# Mutating a minibinder against a YkuS family protein

The target is a YkuS family protein from Bacillota.

Target sequence: MKPRVAVEENLTPIEEFLSERGYEVENINFTDAEEISSLVDEFDAFVVSGLDSNMLGIEDTETDAIIIDASGMTPEEVYDELEARLE

Starting binder sequence: SEEEREEKRRQRYKLRIFLTLLDYLARKLAARAGGDERILRYLAEINAFFRWAERELAGGLDFDYEEIMERAEEAIELFKKVDERLEELEAAQ

The predicted pose of the binder on its target:
């Protein structure tokens, strides 16, 4: 069974591509900071657009945190990244 | 105990996702700020929280989850102030 993936609402082609290939995909709206705290436990991966190299240094290849910046990526590239990182 | 270490690893994972998504939101709001001085001050306080939290997490599993979440609630209140200010600016157009 495929993991649950949160996809930002503006990324419909990616949502459709992943759903067609068996992922449990939900569209989410990243405009409310309070809602973000509740979403963290519900999903295995997050797909957003425009995630800059962050100043926090939190992106760490040694962690299980999977947040994908889909800017400049095709839906297939996002799918391939999820497949590689989730298993 | 091994159970305690596993729980701390899960907490760290959740905190890293949480902080990354909040930083993502802060950057989106900064792009809408148009140079507004109040919003920039709120975002500077939010960024100070991010830097503090990053230092707490860099120490492995020694972080205090409840303390980080408590300060995160304070940062969330700052996000609300940014939203309110953005609404004021947009209504003035």
């Amino acid at each position: 069974m495929k993991p649950r993936v949160a996809v930002e609402e503006n990324l419909t082609p990616i949502e459709e591509f992943l759903s067609e290939r068996g992922y449990e995909v939900e569209n989410i709206n990243f405009t409310d900071a309070e809602e973000i705290s509740s979403l963290v436990d519900e999903f295995d991966a997050f797909v957003v657009s425009g995630l800059d190299s962050n100043m926090l240094g939190i992106e760490d290849t040694e962690t299980d945190a999977i947040i994908i910046d889909a800017s400049g990526m095709t839906p297939e590239e996002v799918y391939d990244e999820l497949e590689a990182r989730l298993e | 105990s091994e159970e305690e270490r596993e729980e701390k690893r899960r907490q760290r994972y959740k905190l890293r996702i949480f902080l990354t998504l909040l930083d993502y939101l802060a950057r989106k709001l900064a792009a809408r700020a148009g140079g507004d001085e109040r919003i920039l001050r709120y975002l500077a306080e939010i960024n100070a929280f991010f830097r503090w939290a990053e230092r707490e997490l860099a120490g492995g599993l020694d972080f205090d989850y409840e303390e980080i979440m408590e300060r995160a609630e304070e940062a969330i209140e700052l996000f609300k102030k940014v939203d309110e200010r953005l609404e004021e600016l947009e209504a003035a157009q």

Every structure and outcome below is a computer prediction, with no experiment to confirm it.

1. The first candidate carries L21R and L22I in the binder's first helix. In the starting design, our first parent, L21 rests against target F30, I36, F46 and I67, and L22 against target A33 and I36. Once these mutations are introduced, predicted binding becomes far weaker. The model cannot place the candidate reliably. Burying a charged arginine among hydrophobic side chains is the likeliest cause, though L22I may contribute.

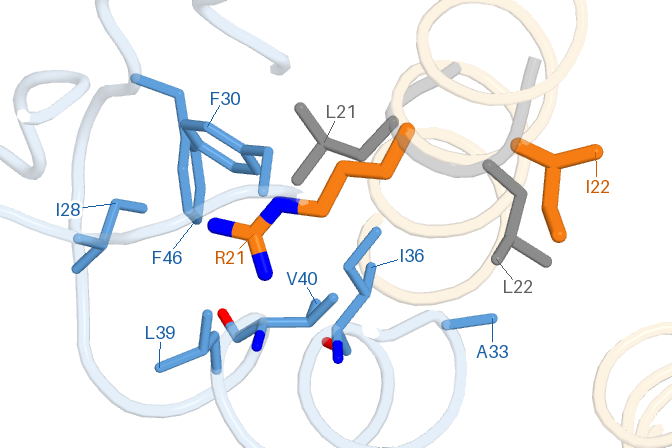
L21R and L22I overlaid on the parent's pose near target F30, I36 and F46, with old side chains gray, new ones orange and target residues blue. Each close-up shows one of several predicted models, with close polar atoms joined by dashes; the discussion ignores those that don't recur across predictions.

2. Next come Y13R and Y24R. Binder Y13 touches target D64 and A65, while Y24 hydrogen-bonds to target E8 and the S49 backbone and lies against F30, V48 and L51. The model says the pair strengthens the interface, so this candidate becomes the parent. R13 forms a salt bridge with target D64; R24 forms one with target E8 and hydrogen-bonds to the S49 and G50 backbone. Both arginines plausibly suit their acidic neighbours.

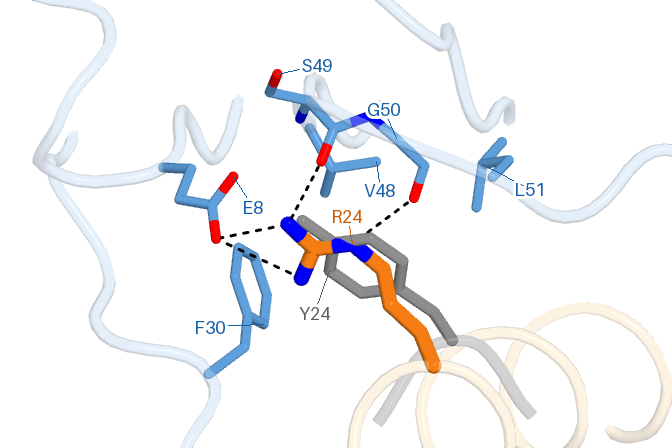
Y24R beside target E8, V48, S49 and G50.

3. L22K and D23W replace a leucine touching target A33 and I36 and an aspartate touching target M55. Relative to the parent, predicted binding deteriorates sharply. No trustworthy complex emerges, so we can only infer that lysine's charge suits the nonpolar patch poorly, that tryptophan is too bulky, or both.

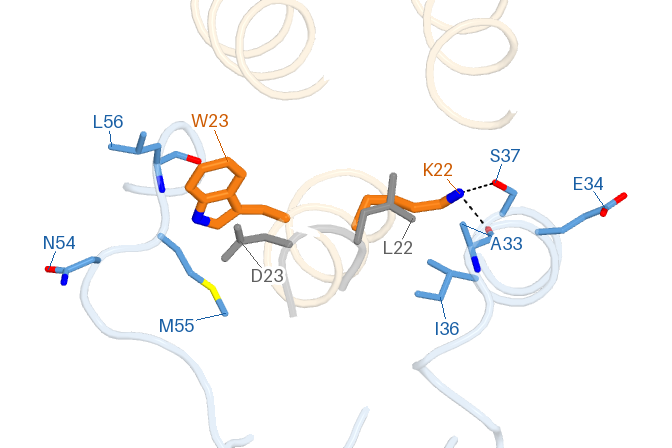
L22K and D23W near target A33, I36 and M55.

4. R10H alters a residue that only grazes target D64, and F79L alters a third-helix ring resting on target A33. Together they hurt predicted binding. H10 finds no lasting partner, L79 hardly reaches A33, and binder K28 loses its salt bridge to target E8. The smaller leucine may leave A33 poorly covered, although neither mutation is tested alone.

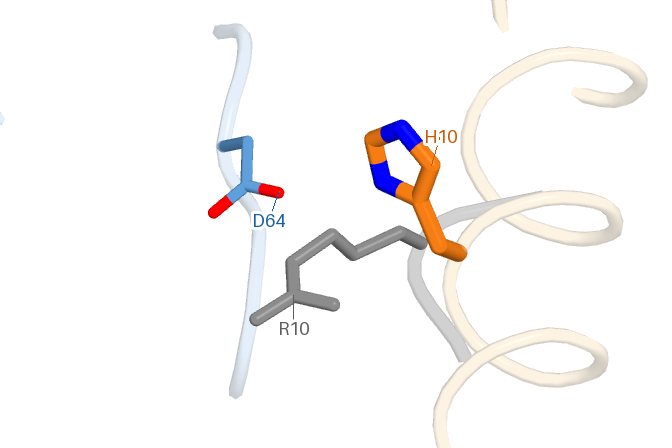
R10H beside target D64.

5. This candidate combines R24Y with E56Q. Binder R24 engages target E8 and the S49 and G50 backbone, whereas binder E56 has no stable target contact. Modelled in complex, the variant appears to be a weaker binder. Tyrosine regains target F30 and L51 but gives up the salt bridge and the G50 hydrogen bond. Since Q56 also stays off the target, the result probably reflects a preference for arginine at 24.

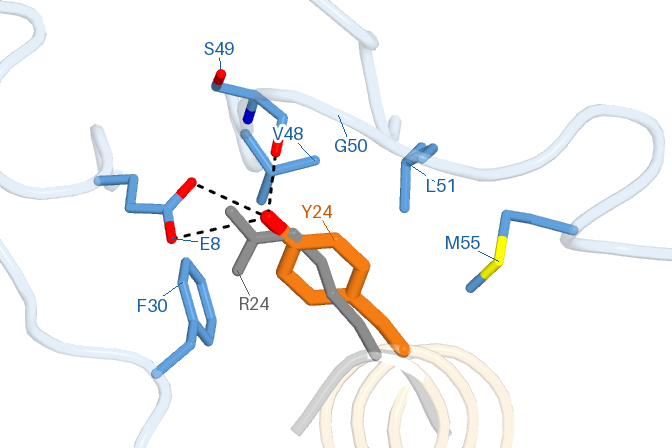
R24Y among target E8, F30, S49, G50 and L51.

6. F18L changes a ring lying across target I36, S37 and V40, and T20I changes a threonine against target I67. With both in place, the binder is predicted to bind more tightly and becomes the parent. The new side chains keep the same partners, so the contacts do not readily explain the gain. Isoleucine may match the hydrophobic I67 better, or leucine may fit more comfortably than the ring.

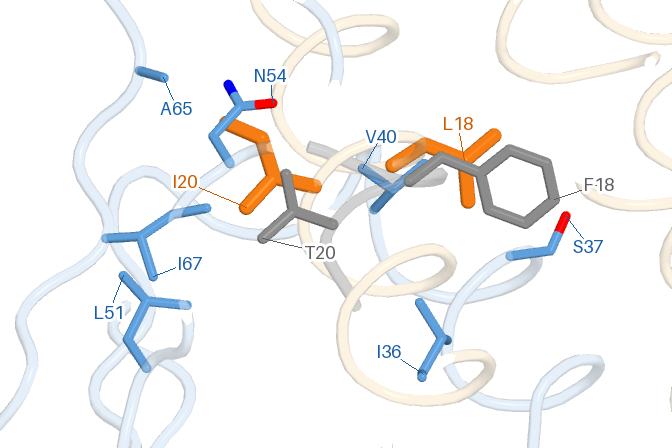
T20I and F18L with target I36, S37, V40 and I67.

7. L18V and I20F revisit those positions, where L18 touches target I36, S37 and V40, and I20 touches target I67. The model says they greatly weaken the interface. V18 no longer reaches I36. F20 adds target L51, but binder L21, D23 and R27 lose contact with target I67, M55 and D52, respectively. Valine may be too short, and the ring may displace its neighbours.

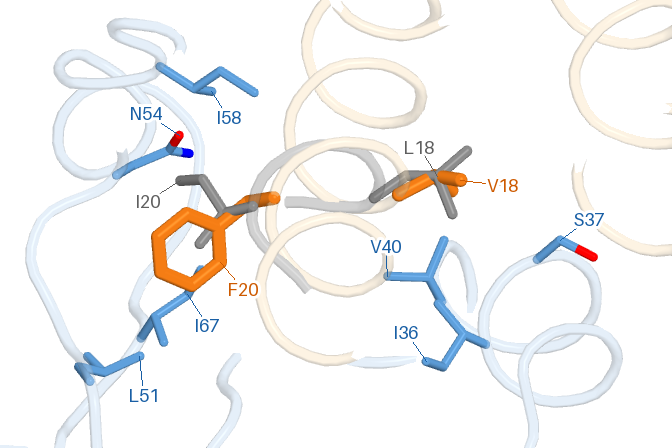
I20F and L18V with target I36, V40, L51 and I67.

8. L21W and L25H put rings in place of two leucines, one among target F30, I36, F46 and I67, the other against target T31 and A33. Compared with the parent, computed binding falls steeply. The binder's position is too uncertain to read contacts from. Tryptophan could overfill its site, and histidine could be too polar for its own.

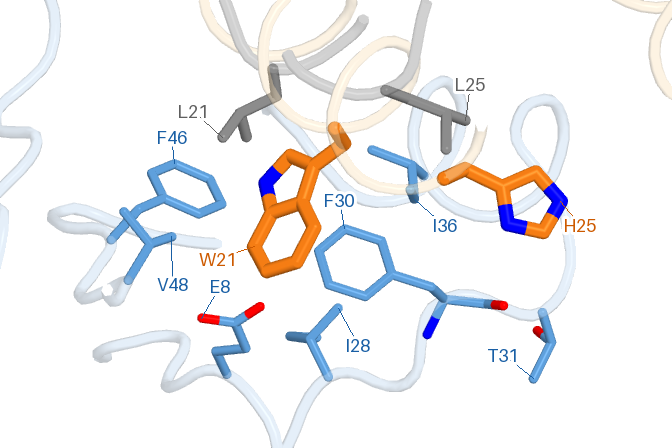
L21W and L25H near target F30, T31, I36 and F46.

9. R13Q and K14Q remove two positive charges. In the current parent, R13 hydrogen-bonds to the backbone of target D44, and K14 touches target V40 and D41. The pair neither helps nor hurts predicted binding appreciably, and the parent is kept. Q13 hydrogen-bonds to the target D64 backbone, while Q14 retains D41. These charges seem dispensable when polar side chains replace them.

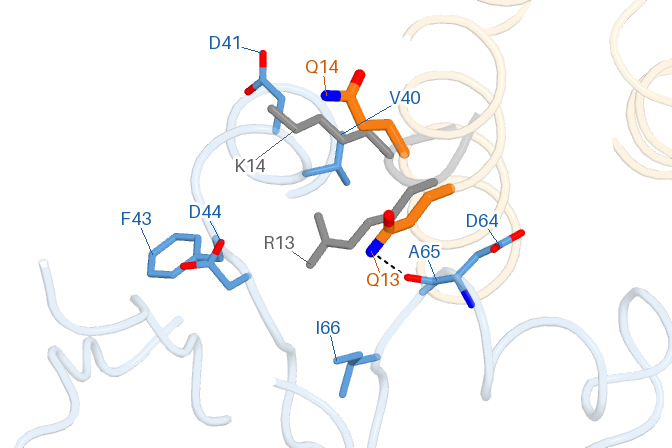
R13Q and K14Q near target V40, D41, D44 and D64.

10. R16K and R24L replace one arginine touching target I58 and another bonded to target E8, S49 and G50. The modelled variant looks like a weaker binder. K16 only brushes target G57 and D60. L24 settles against target F30, V48, G50 and L51 but cannot make arginine's polar bonds. Binder K28 picks up E8, apparently without making up for the losses.

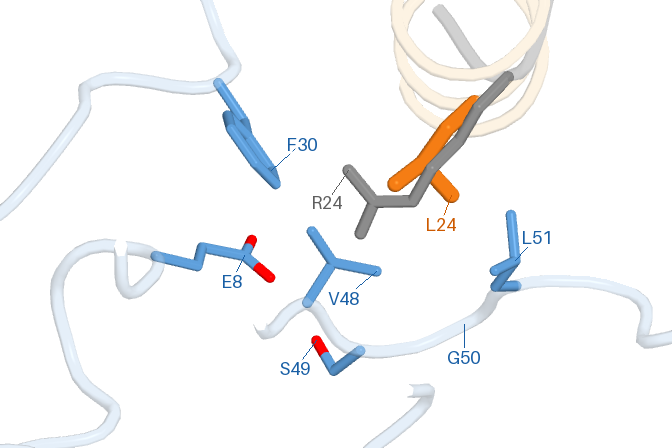
R24L among target E8, F30, V48 and L51.

11. This candidate carries R12H and E73D. Binder R12 forms a salt bridge with target E62, and binder E73 has no persistent target partner. Once they are introduced, predicted binding becomes tighter, and both are carried forward. H12 rests on target T61, while D73 stays clear of the target. Binder R16 gains a hydrogen bond to the target I58 backbone, and binder L19 and D23 meet target I58 and N54, respectively. Histidine may let this target loop settle closer, though E73D could contribute indirectly.

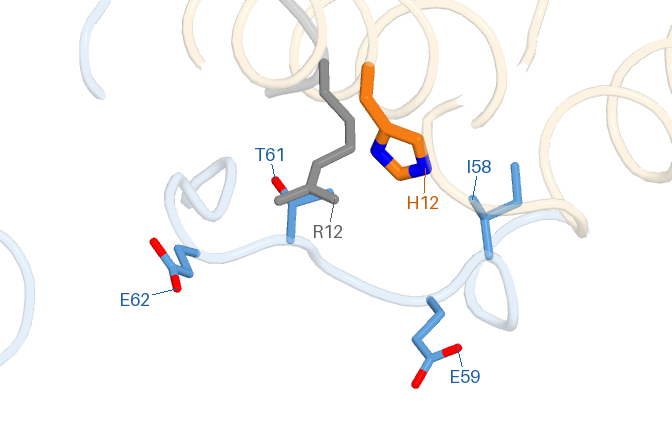
R12H beside target I58, T61 and E62.

12. L21I reshapes the leucine contacting target F30, I36 and F46, while K80Q replaces the lysine paired with target E34. Relative to the parent, predicted binding deteriorates severely, and the model finds no dependable arrangement. Isoleucine branches closer to the backbone and may fit badly despite being hydrophobic. Glutamine also cannot keep the salt bridge, so the blame cannot be divided.

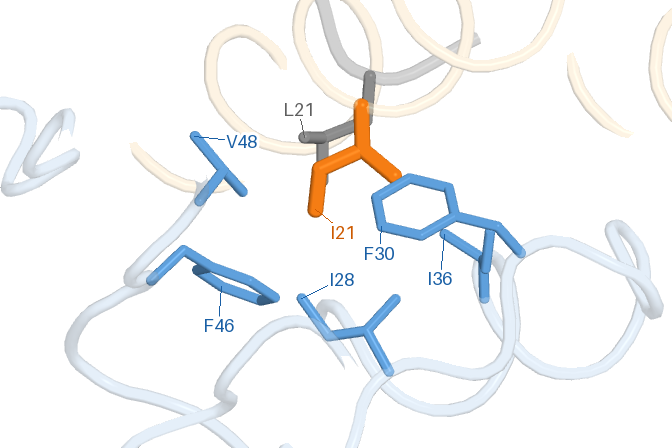
L21I near target F30, I36 and F46.

13. Next are I20W and L25N. Binder I20 now touches target M55, L56 and I67, with its backbone hydrogen-bonded to target S53; L25 covers target T31 and A33. These mutations badly hurt computed binding. W20 keeps I67 but trades its other partners for target N54 and I58, and N25 loses A33. Binder L19 and D23 also lose loop contacts, suggesting that the large ring disturbs the loop.

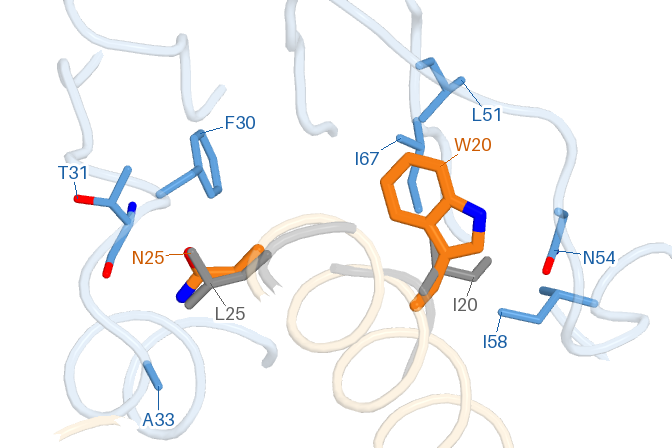
I20W and L25N with target T31, A33, N54, I58 and I67.

14. I17A shortens a side chain set against target V40, F46 and A65, and R24L replaces the arginine bonded to target E8, S49 and G50. In the modelled complex, this seems a far weaker binder. A17 only skims the hydrophobic patch, and L24 keeps just target V48 and L51. The drop exceeds that of candidate 10, which also carries R24L, hinting that I17 matters, although the parents and accompanying mutations differ.

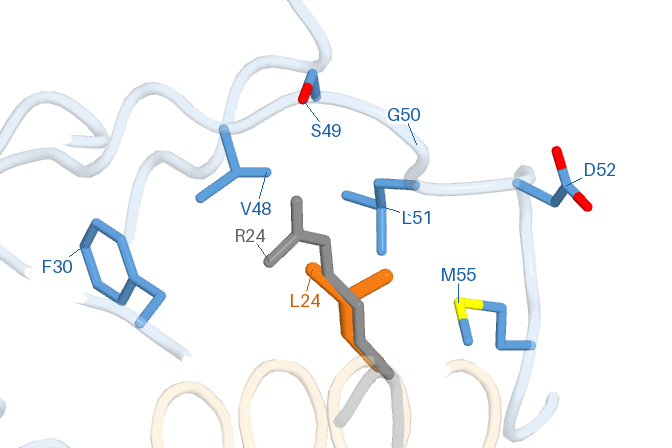
R24L beside target V48, S49, G50 and L51.

15. L22E and L25Y replace leucines that share target A33 and also touch target I36 and T31, respectively. With these introduced, the binder is predicted to be much weaker. Y25 gains contacts, including a hydrogen bond to the target T31 backbone, but E22 loses A33 and binder L19 leaves target M55 and I58. A carboxylate on a nonpolar patch of an acidic target may cost more than tyrosine can recover.

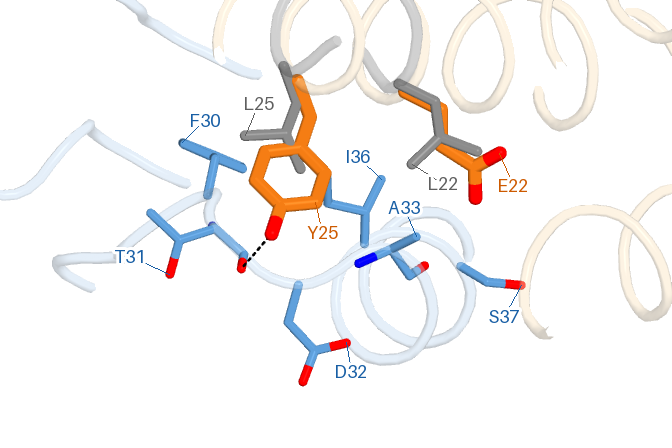
L25Y and L22E near target T31, D32, A33 and I36.

16. H12R and D23R change a histidine resting on target T61 and an aspartate that hydrogen-bonds to target S53 and the N54 backbone. The model says they weaken the interface. R12 forms salt bridges with target E62 and D64, yet R23 retains only target M55, and binder R16 and L19 lose loop interactions. The loop's fit seems to count for more than the added charge pairs.

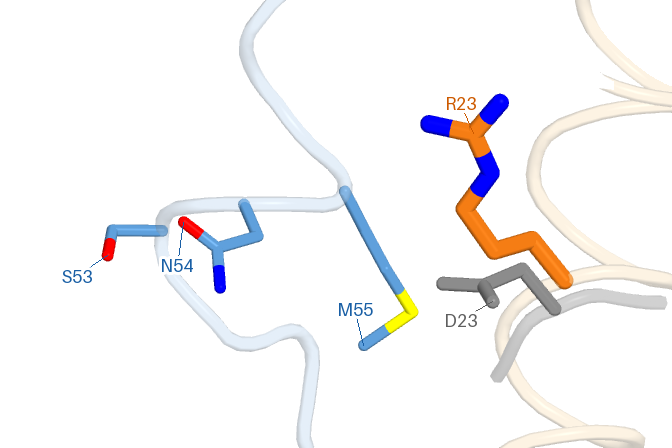
D23R beside target S53, N54 and M55.

17. L22W and R24H replace the leucine on target A33 and I36 and the arginine bonded to target E8, S49 and G50. Against the parent, predicted binding deteriorates. W22 keeps both partners and adds a hydrogen bond to the A33 backbone. H24 touches target V48, G50 and L51 without arginine's polar bonds. Their loss is a plausible cause, though tryptophan's bulk may also matter.

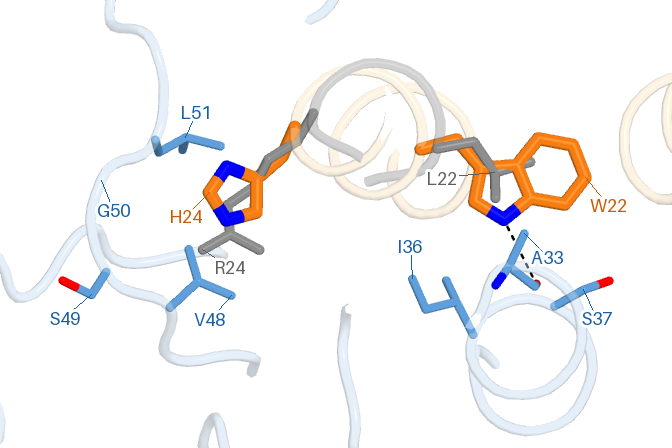
R24H and L22W with target A33, I36, V48, G50 and L51.

The best design is candidate 11, which is predicted to bind far better than the start. It carries R12H, Y13R, F18L, T20I, Y24R and E73D.

Final binder sequence: SEEEREEKRRQHRKLRILLILLDRLARKLAARAGGDERILRYLAEINAFFRWAERELAGGLDFDYEEIMERADEAIELFKKVDERLEELEAAQ

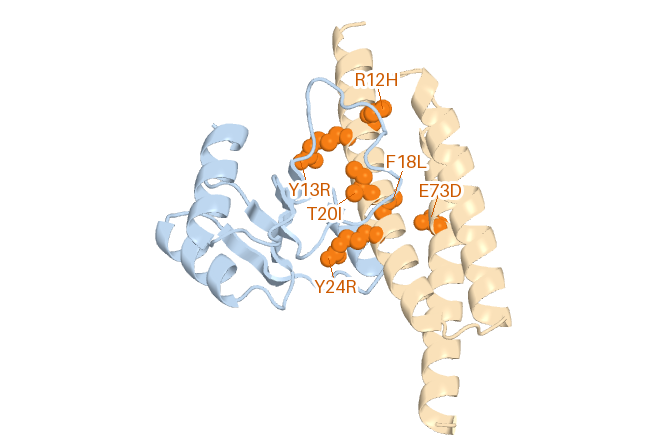
The final complex, with the target pale blue, the binder pale orange and side chains that differ from the start as orange spheres.

The predictions favor a first helix that presents medium-sized aliphatic side chains to the target's hydrophobic surface around F30, A33, I36, V40, F46 and I67. Binder I17, L18, I20, L21, L22 and L25 supply these, and every candidate altering L21 loses its reliable placement. Because all mutations come in pairs, preferences at single positions remain inferences.

Around that core, the predictions favor arginine at 24, reaching target E8 and the S49 and G50 backbone. Binder H12, R16, L19, D23 and R27 hold the target loop from D52 to T61, with aspartate at 23 accepting hydrogen bonds. Binder F79 and K80 offer a ring to target A33 and a positive charge to target E34, while positions 13 and 14 tolerate glutamine.

The models argue against charges or bulky rings in the aliphatic core, shorter side chains at 17 and 18, and tyrosine, leucine or histidine at 24. They also disfavor gaining local contacts at the expense of the loop's fit.